Target, a PilZ domain-containing protein from unclassified Acidobacteriota: MVPGKTTSRPATSPSRRLTSRVPTPGDVWVYWRCHGREDVSRVRDMSMGGLFIETSEPKDEGVRARLDFLVQEGQIRADAEVRHASSGIGLGLKFTALSEQDRPKLAALLTRLRAARNSH

Starting binder, a nanobody: EVQLQASGGGFVQPGGSLRLSCAASGANHNQSVNGWFRQAPGKEREFVSAILNPGGYTHYYADSVKGRFTISRDNSKNTVYLQMNSLRAEDTATYYCAWVQKKGIYRLKFYWGQGTQVTVSS

This is the structural model for those sequences.
């Protein structure tokens, strides 16, 4: 069963909308490195394709970062690129590399986060 | 403001054990992430382990150390520990403790201790 994970092709039905992000309930943290700077941020939401991190650090679109997720599924390492900056709030990032070893761990994390939201 | 004192490094043979300590002053443990990172000569600093205060599943490990290293914390002493067992030559590095403290509504700041050297050699 793959709820909510529909193809990238849009359907003609108005009910067919792919939501790529799941909000994270407070306890997903990421260590990230960018241009010789290192920081830790809380993840606001994430998907298999990217994430939004809470930070007041300004970064231009296109800037690259390396990420280590601090999660119970194990070490998840990713490269990402800044796609959106909300001044004083955070950064939207798109994953640009994620190993085959770590991809299942990211999927497991997302499954857990979606399950945690539904159990309320 | 936050000051970190890392200790416990040394020389050890492969298969041996060491326990690192990181004592903090000026730090607030509530809702914090505390961890260990390491840097070998000529390599980037890499994540080793972290503990999130409080909670049931608060321990995180790099794949390369999982099952061999154990992170723990004593909140009464503002101290984080890293028990390192079954040490290998690849674990040779300067180990840095890190403390994350809230500095504003969306701002966290990483504080680094000075490193402690771990050398695993026969």

The site lies mostly on the target's strands and adjoining loops. It offers nonpolar surface at Trp29, Tyr31, Val40 and Leu70, with charged residues such as Glu38, Asp39 and Arg66 nearby. The nanobody meets it with its framework and all three binding loops, CDR1 to CDR3. Numbering runs sequentially along each chain rather than following an antibody scheme.

None of these binders has been made or tested, so every structure and outcome is a prediction. Each variant is compared with the baseline, the best design up to that point.

What happens when the starting binder takes Leu52Ile and Tyr57Arg in CDR2, together with Phe110Tyr in CDR3?

Result: The predicted effect is negative, and the baseline stays. Originally, binder Leu52 rests against target Asp27 and Trp29, Phe110 covers target Glu38, Asp39 and Val40, and Tyr57 has no stable partner. The variant cannot be placed reliably on the target, so its contacts cannot show which change is responsible.

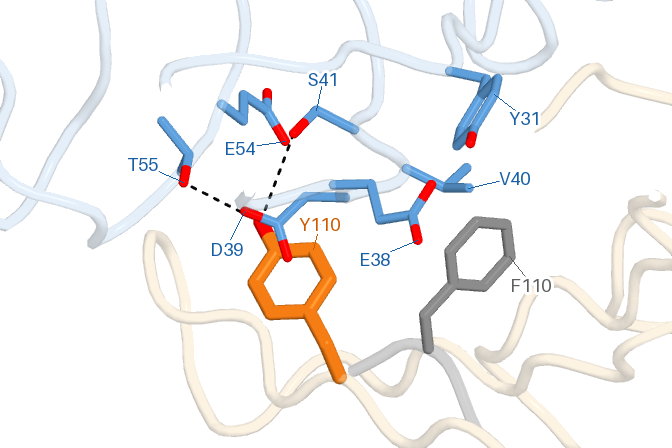
Phe110Tyr near target Glu38, Asp39 and Val40, with the old side chain gray, the new one orange and target residues blue. In every panel, a dashed line is a polar contact in that particular model; the description keeps to bonds found in a majority of the models.

How does the binder fare with Val33Ile in CDR1, Leu52Trp in CDR2 and Leu108Thr in CDR3?

Result: This variant scores above the baseline and replaces it. Binder Ile33 and Trp52 both lie against target Trp29, as their smaller predecessors did. Thr108 trades leucine's contact with that ring for a hydrogen bond to the backbone of target Val40. Fuller packing or the new bond could help, but the changes arrive together and none can take the credit.

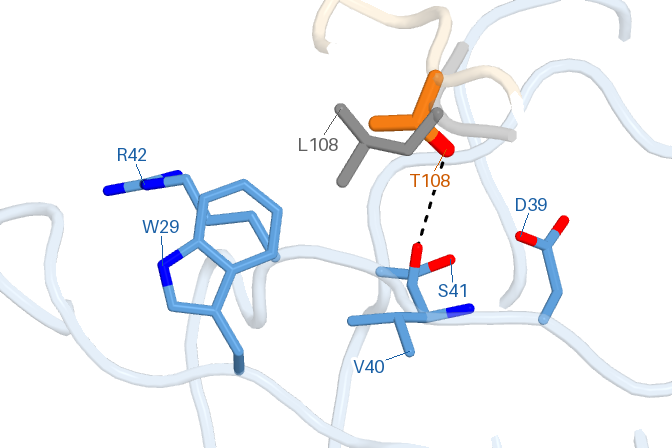
Leu108Thr with target Trp29, Val40 and neighboring residues.

What does Trp52Ile do in CDR2?

Result: It is predicted to be tolerated, without gain, so Trp52 stays. Isoleucine still touches target Trp29, which suggests that a branched aliphatic side chain can do the job of the large ring here.

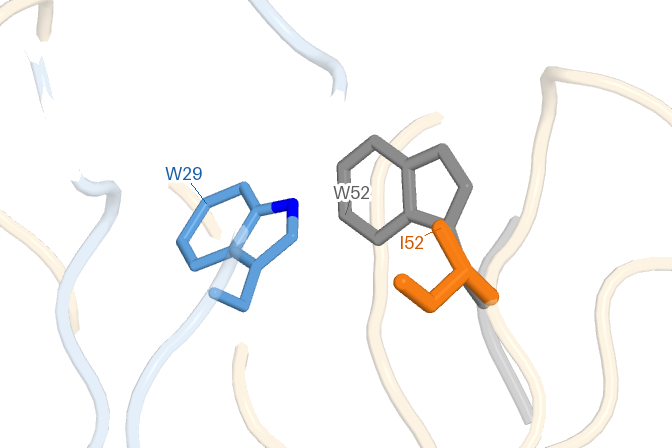
Trp52Ile beside target Trp29.

How does Ala50Val, also in CDR2, compare with the baseline?

Result: The two come out about level, and Ala50 is kept. Alanine has no consistent contact, whereas valine reaches target Leu70. Binder Trp52 also picks up target Asp27, and binder Tyr60 picks up target Gln72. There seems to be room for valine, though the added contacts bring no predicted benefit.

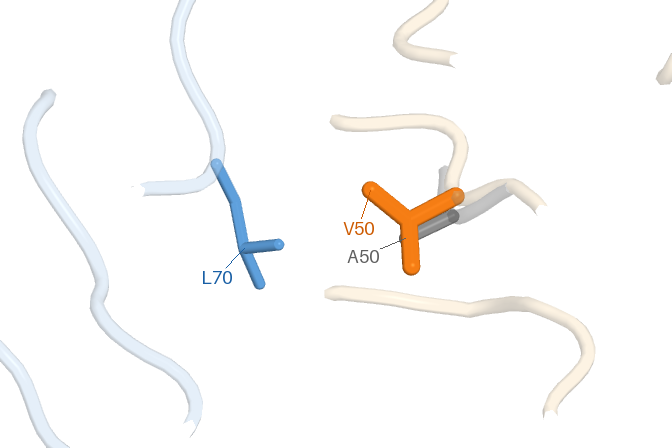
Ala50Val beside target Leu70.

What follows from placing a positive charge in CDR3 with Phe110Arg?

Result: The predicted effect is neutral, leaving the baseline unchanged. Binder Phe110 lies on target Asp39 and Val40. Arginine loses Val40, but forms a salt bridge with Asp39 and a hydrogen bond to the backbone of target Glu38. Framework Asp63 also gains links to target Arg77 and Gln101. The polar gains may simply offset the lost nonpolar packing.

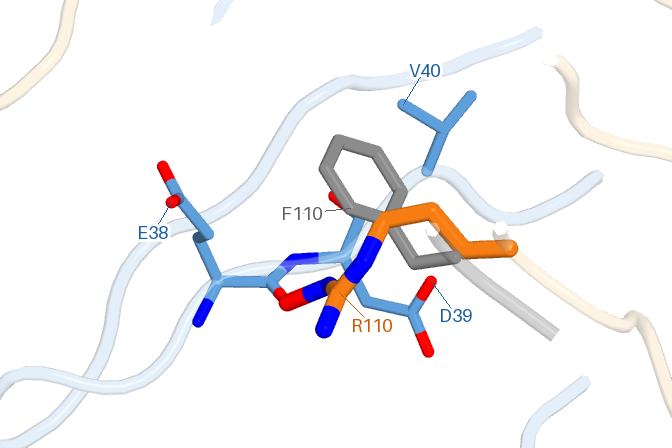
Phe110Arg with target Glu38, Asp39 and Val40.

And what of Phe110His at the same position?

Result: This change is predicted to be damaging and is dropped. Histidine hydrogen-bonds to target Asp39 and the Val40 backbone, but no longer packs against Val40. Those bonds may not repay the cost of taking a polar ring out of water. Elsewhere, binder Arg45 gains a backbone hydrogen bond with target Tyr31, and binder Lys102 approaches target Arg42, another positive charge.

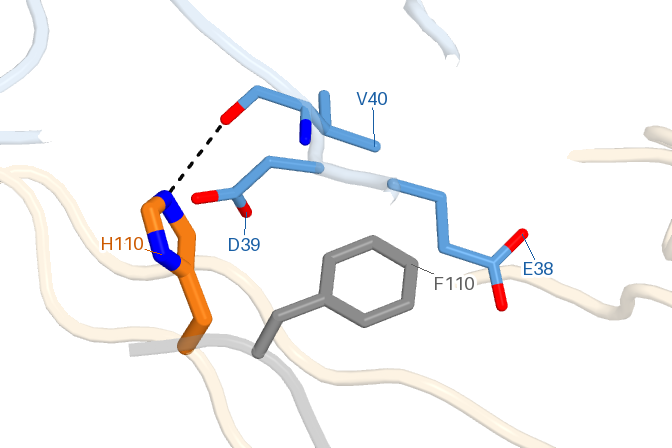
Phe110His with target Glu38, Asp39 and Val40.

What is the combined effect of Ile33Val in CDR1 with Tyr106Asp and Arg107Ile in CDR3?

Result: The variant scores below the baseline and is set aside. Binder Tyr106 lies against target Glu54 and Ile89 and shares a backbone hydrogen bond with target Ser56. Aspartate loses all of this and only grazes target Gly88. Ile107 makes less contact with target Ser56 than arginine did, while Val33 keeps target Trp29. Swapping a broad ring for a short acid near a glutamate is a plausible cause, although that change is not isolated.

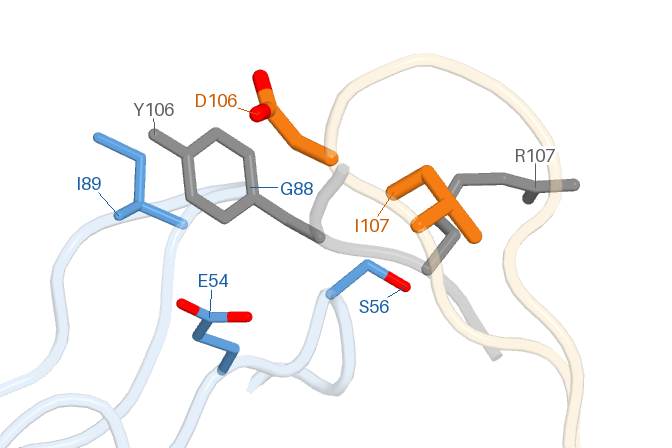
Tyr106Asp and Arg107Ile with target Glu54, Ser56, Gly88 and Ile89.

How does CDR1 respond to Ile33Tyr?

Result: The change is predicted to be tolerated but no better, so Ile33 remains. The contact moves from target Trp29 to target Leu70, apparently exchanging one hydrophobic partner for another of similar value.

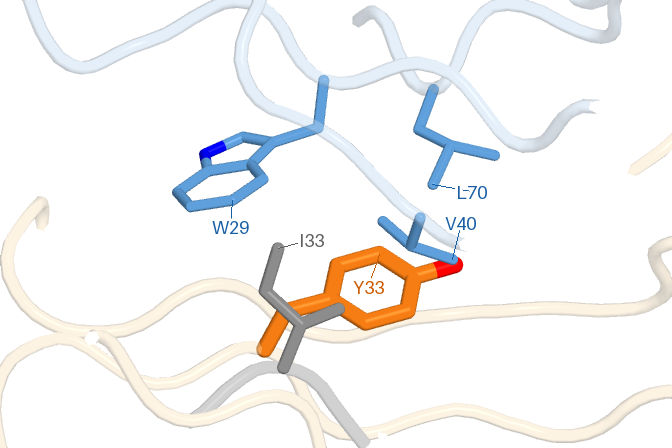
Ile33Tyr with target Trp29, Val40 and Leu70.

What does Phe110Tyr do on its own?

Result: Its predicted effect is negative, and it is not adopted. Tyrosine keeps target Val40 and touches Glu38 in place of Asp39, while binder Lys102 again nears target Arg42. The added hydroxyl finds no hydrogen-bond partner on the target, which may make it costly to accommodate. This change could also have contributed to the first variant's outcome.

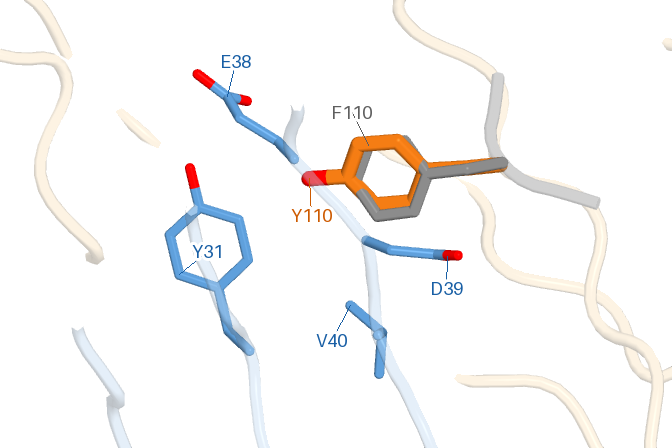
Phe110Tyr with target Tyr31, Glu38, Asp39 and Val40.

Where does Thr108Arg, in CDR3, leave the design?

Result: It scores about the same as the baseline, which is retained. Arginine gives up threonine's hydrogen bond to the target Val40 backbone and lies against target Trp29 instead. That bond therefore looks replaceable by packing.

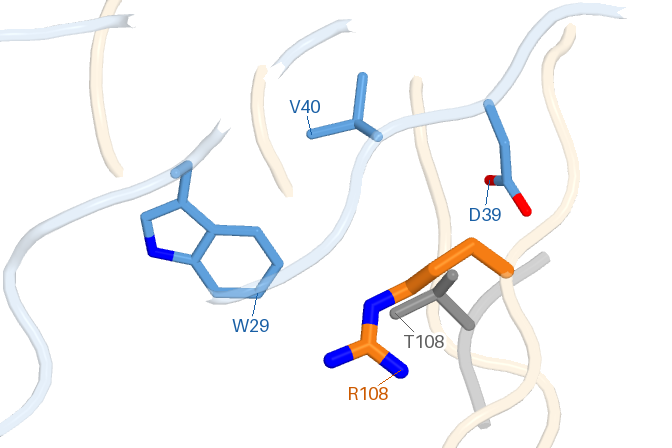
Thr108Arg with target Trp29, Asp39 and Val40.

What happens when Ile33Leu in CDR1 joins Arg107Asn and Phe110Tyr in CDR3?

Result: The combination is predicted to be severely damaging and is discarded. In the baseline, these binder positions touch target Trp29, Ser56, and Asp39 with Val40, respectively. The variant has no dependable binding arrangement to compare. Tyr110 is a suspect, given its effect alone, but the other changes may add to the loss.

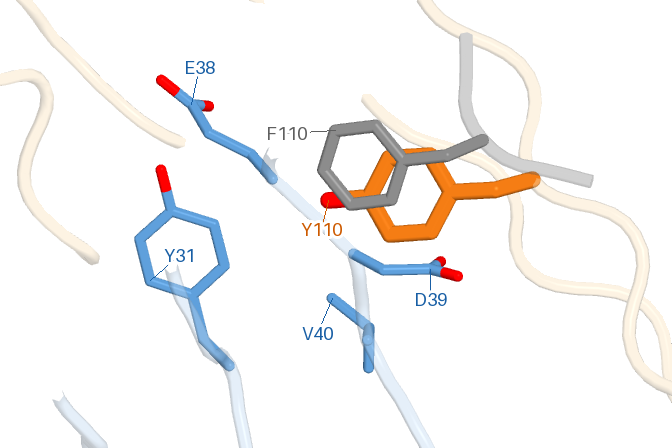
Phe110Tyr with target Tyr31, Glu38, Asp39 and Val40.

How does the design take Phe110Pro in CDR3?

Result: Proline is predicted to be tolerated, with no advantage, and is not carried forward. It keeps target Asp39 but loses Val40. Meanwhile, binder Ile33 reaches target Leu70, Trp52 reaches target Asp27, and Asp63 pairs with target Arg77. These gains may compensate, and an aromatic ring appears unnecessary at 110.

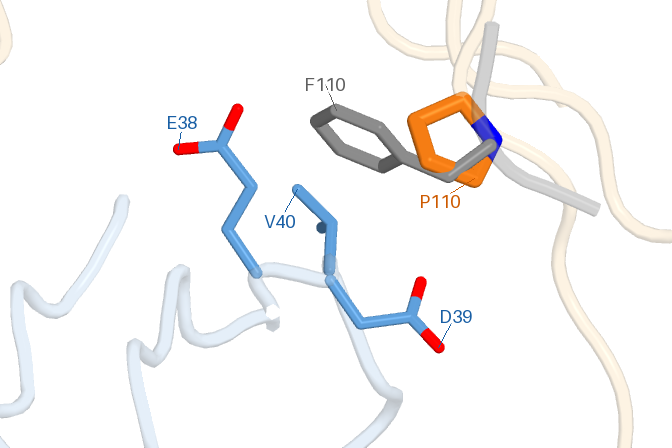
Phe110Pro with target Glu38, Asp39 and Val40.

What comes of Pro54Asn in CDR2?

Result: The predicted effect is positive, and this variant becomes the baseline. Proline has no lasting contact, and asparagine only brushes target Gly26, so direct contact explains little. Removing proline's backbone constraint may let the loop settle better. Binder Asp63 gains a salt bridge to target Arg77, though that also appears in neutral variants. Binder Lys102 nears target Arg42 here too, so that repulsion alone seems unlikely to explain the earlier losses.

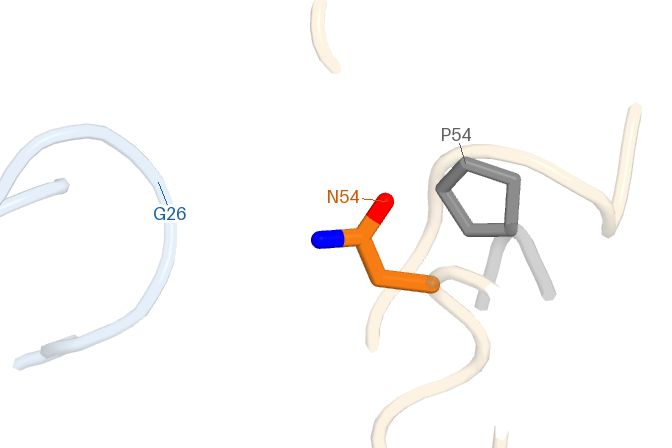
Pro54Asn beside target Gly26.

With Asn54 in place, what does Phe110Leu do?

Result: It is predicted to be advantageous and joins the baseline. Binder Phe110 now touches only target Val40, whereas leucine spans Glu38, Asp39 and Val40. Nearby, binder Tyr106 gains a backbone hydrogen bond with target Thr55, and Arg107 settles against target Ser56. Leucine may fit this strand better than a flat ring does, while keeping the Val40 packing that arginine and proline lose.

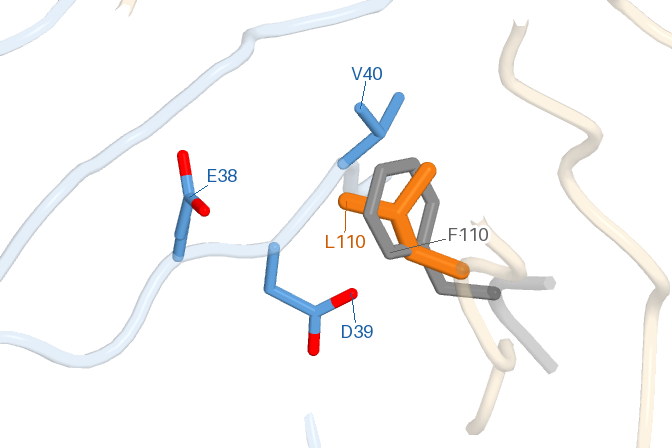
Phe110Leu with target Glu38, Asp39 and Val40.

What is the effect of Val100Lys in CDR3?

Result: The variant scores level with the baseline, so Val100 stays. Valine touches target Trp29 and Val40. Lysine keeps Trp29, forms a salt bridge with target Asp39 and hydrogen-bonds to the Val40 backbone. Binder Phe47 gains target Asp68, and the Lys102 repulsion disappears, but binder Tyr106 loses target Glu54 and Thr55. Gains in one part of the loop seem to be paid for in another.

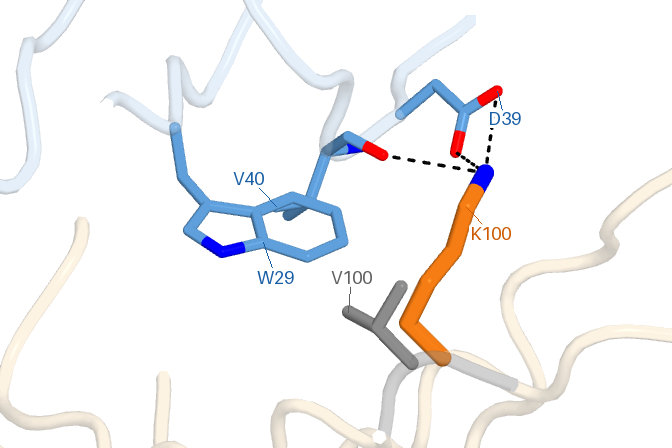
Val100Lys with target Trp29, Asp39 and Val40.

How does Trp52Leu, a return to the original CDR2 residue, compare?

Result: The predicted effect is neutral, and Trp52 is kept. Tryptophan covers target Gly26, Asp27 and Trp29, while leucine only skims the latter two. As with isoleucine, the extra reach of the ring seems to count for little.

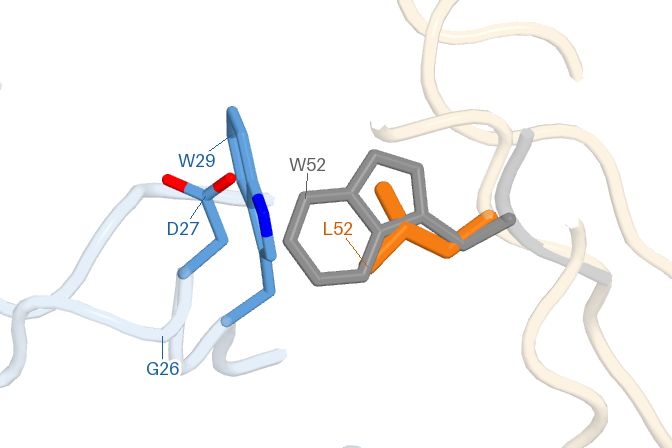
Trp52Leu with target Gly26, Asp27 and Trp29.

What about Thr108Leu, which restores the original residue in CDR3?

Result: This change is predicted to be tolerated, without improving on the baseline, so Thr108 remains. Leucine keeps threonine's current contact with target Trp29 and adds target Ser41, but loses the hydrogen bond to the Val40 backbone. Binder Lys102 also moves away from target Arg42. Again, packing appears able to stand in for the bond.

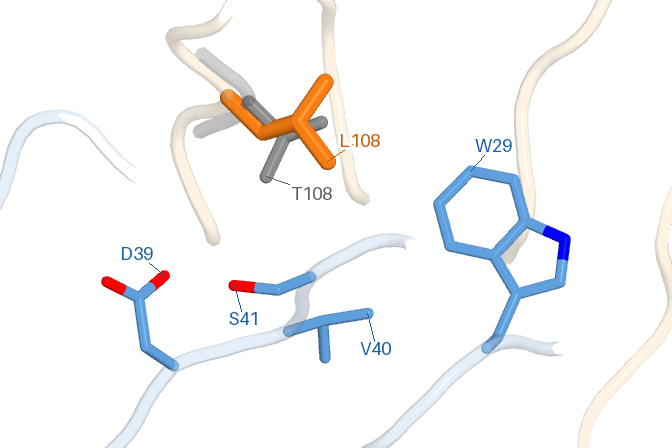
Thr108Leu with target Trp29, Asp39, Val40 and Ser41.

The best design overall carries Val33Ile, Leu52Trp, Pro54Asn, Leu108Thr and Phe110Leu. It scores far above the starting binder, and its interface is predicted with confidence.

Final binder: EVQLQASGGGFVQPGGSLRLSCAASGANHNQSINGWFRQAPGKEREFVSAIWNNGGYTHYYADSVKGRFTISRDNSKNTVYLQMNSLRAEDTATYYCAWVQKKGIYRTKLYWGQGTQVTVSS

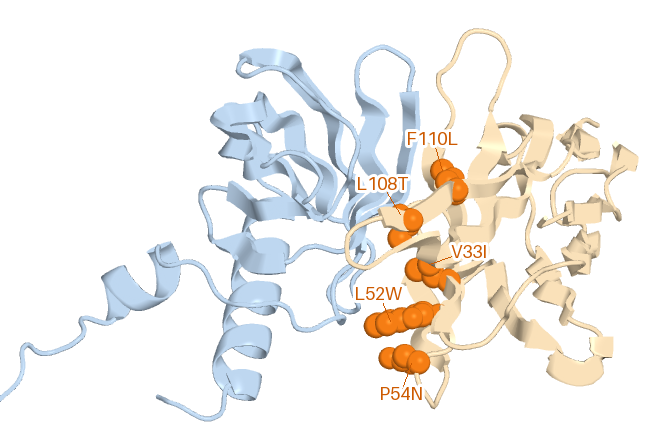
The final complex, with the target pale blue, the binder pale orange and side chains that differ from the start as orange spheres.

The predictions favor a binder that covers target Trp29 and the strand from Glu38 to Val40 with largely nonpolar side chains. Binder positions 33, 52, 100 and 108 surround Trp29 and allow some freedom: isoleucine or tyrosine at 33, tryptophan, isoleucine or leucine at 52, valine or lysine at 100, and threonine, arginine or leucine at 108. Position 110 is more selective, with leucine preferred, and asparagine is favored over proline at 54.

The framework supplies the rest of the modelled interface, although no variant probes it. Binder Phe37, Phe47, Tyr60 and Trp112 lay aromatic rings on target Tyr31, Leu70, Val71 and Glu38. Binder Glu44 pairs with target Arg33 and Arg66, Arg45 with target Glu38, and Asp63 with target Arg77 and Lys105.

The predictions argue against the polar rings of tyrosine and histidine at 110 and, less firmly, against giving up Tyr106 and Arg107. New salt bridges to target Asp39 bring no net predicted gain, so close nonpolar fit along that strand looks more promising than added charge.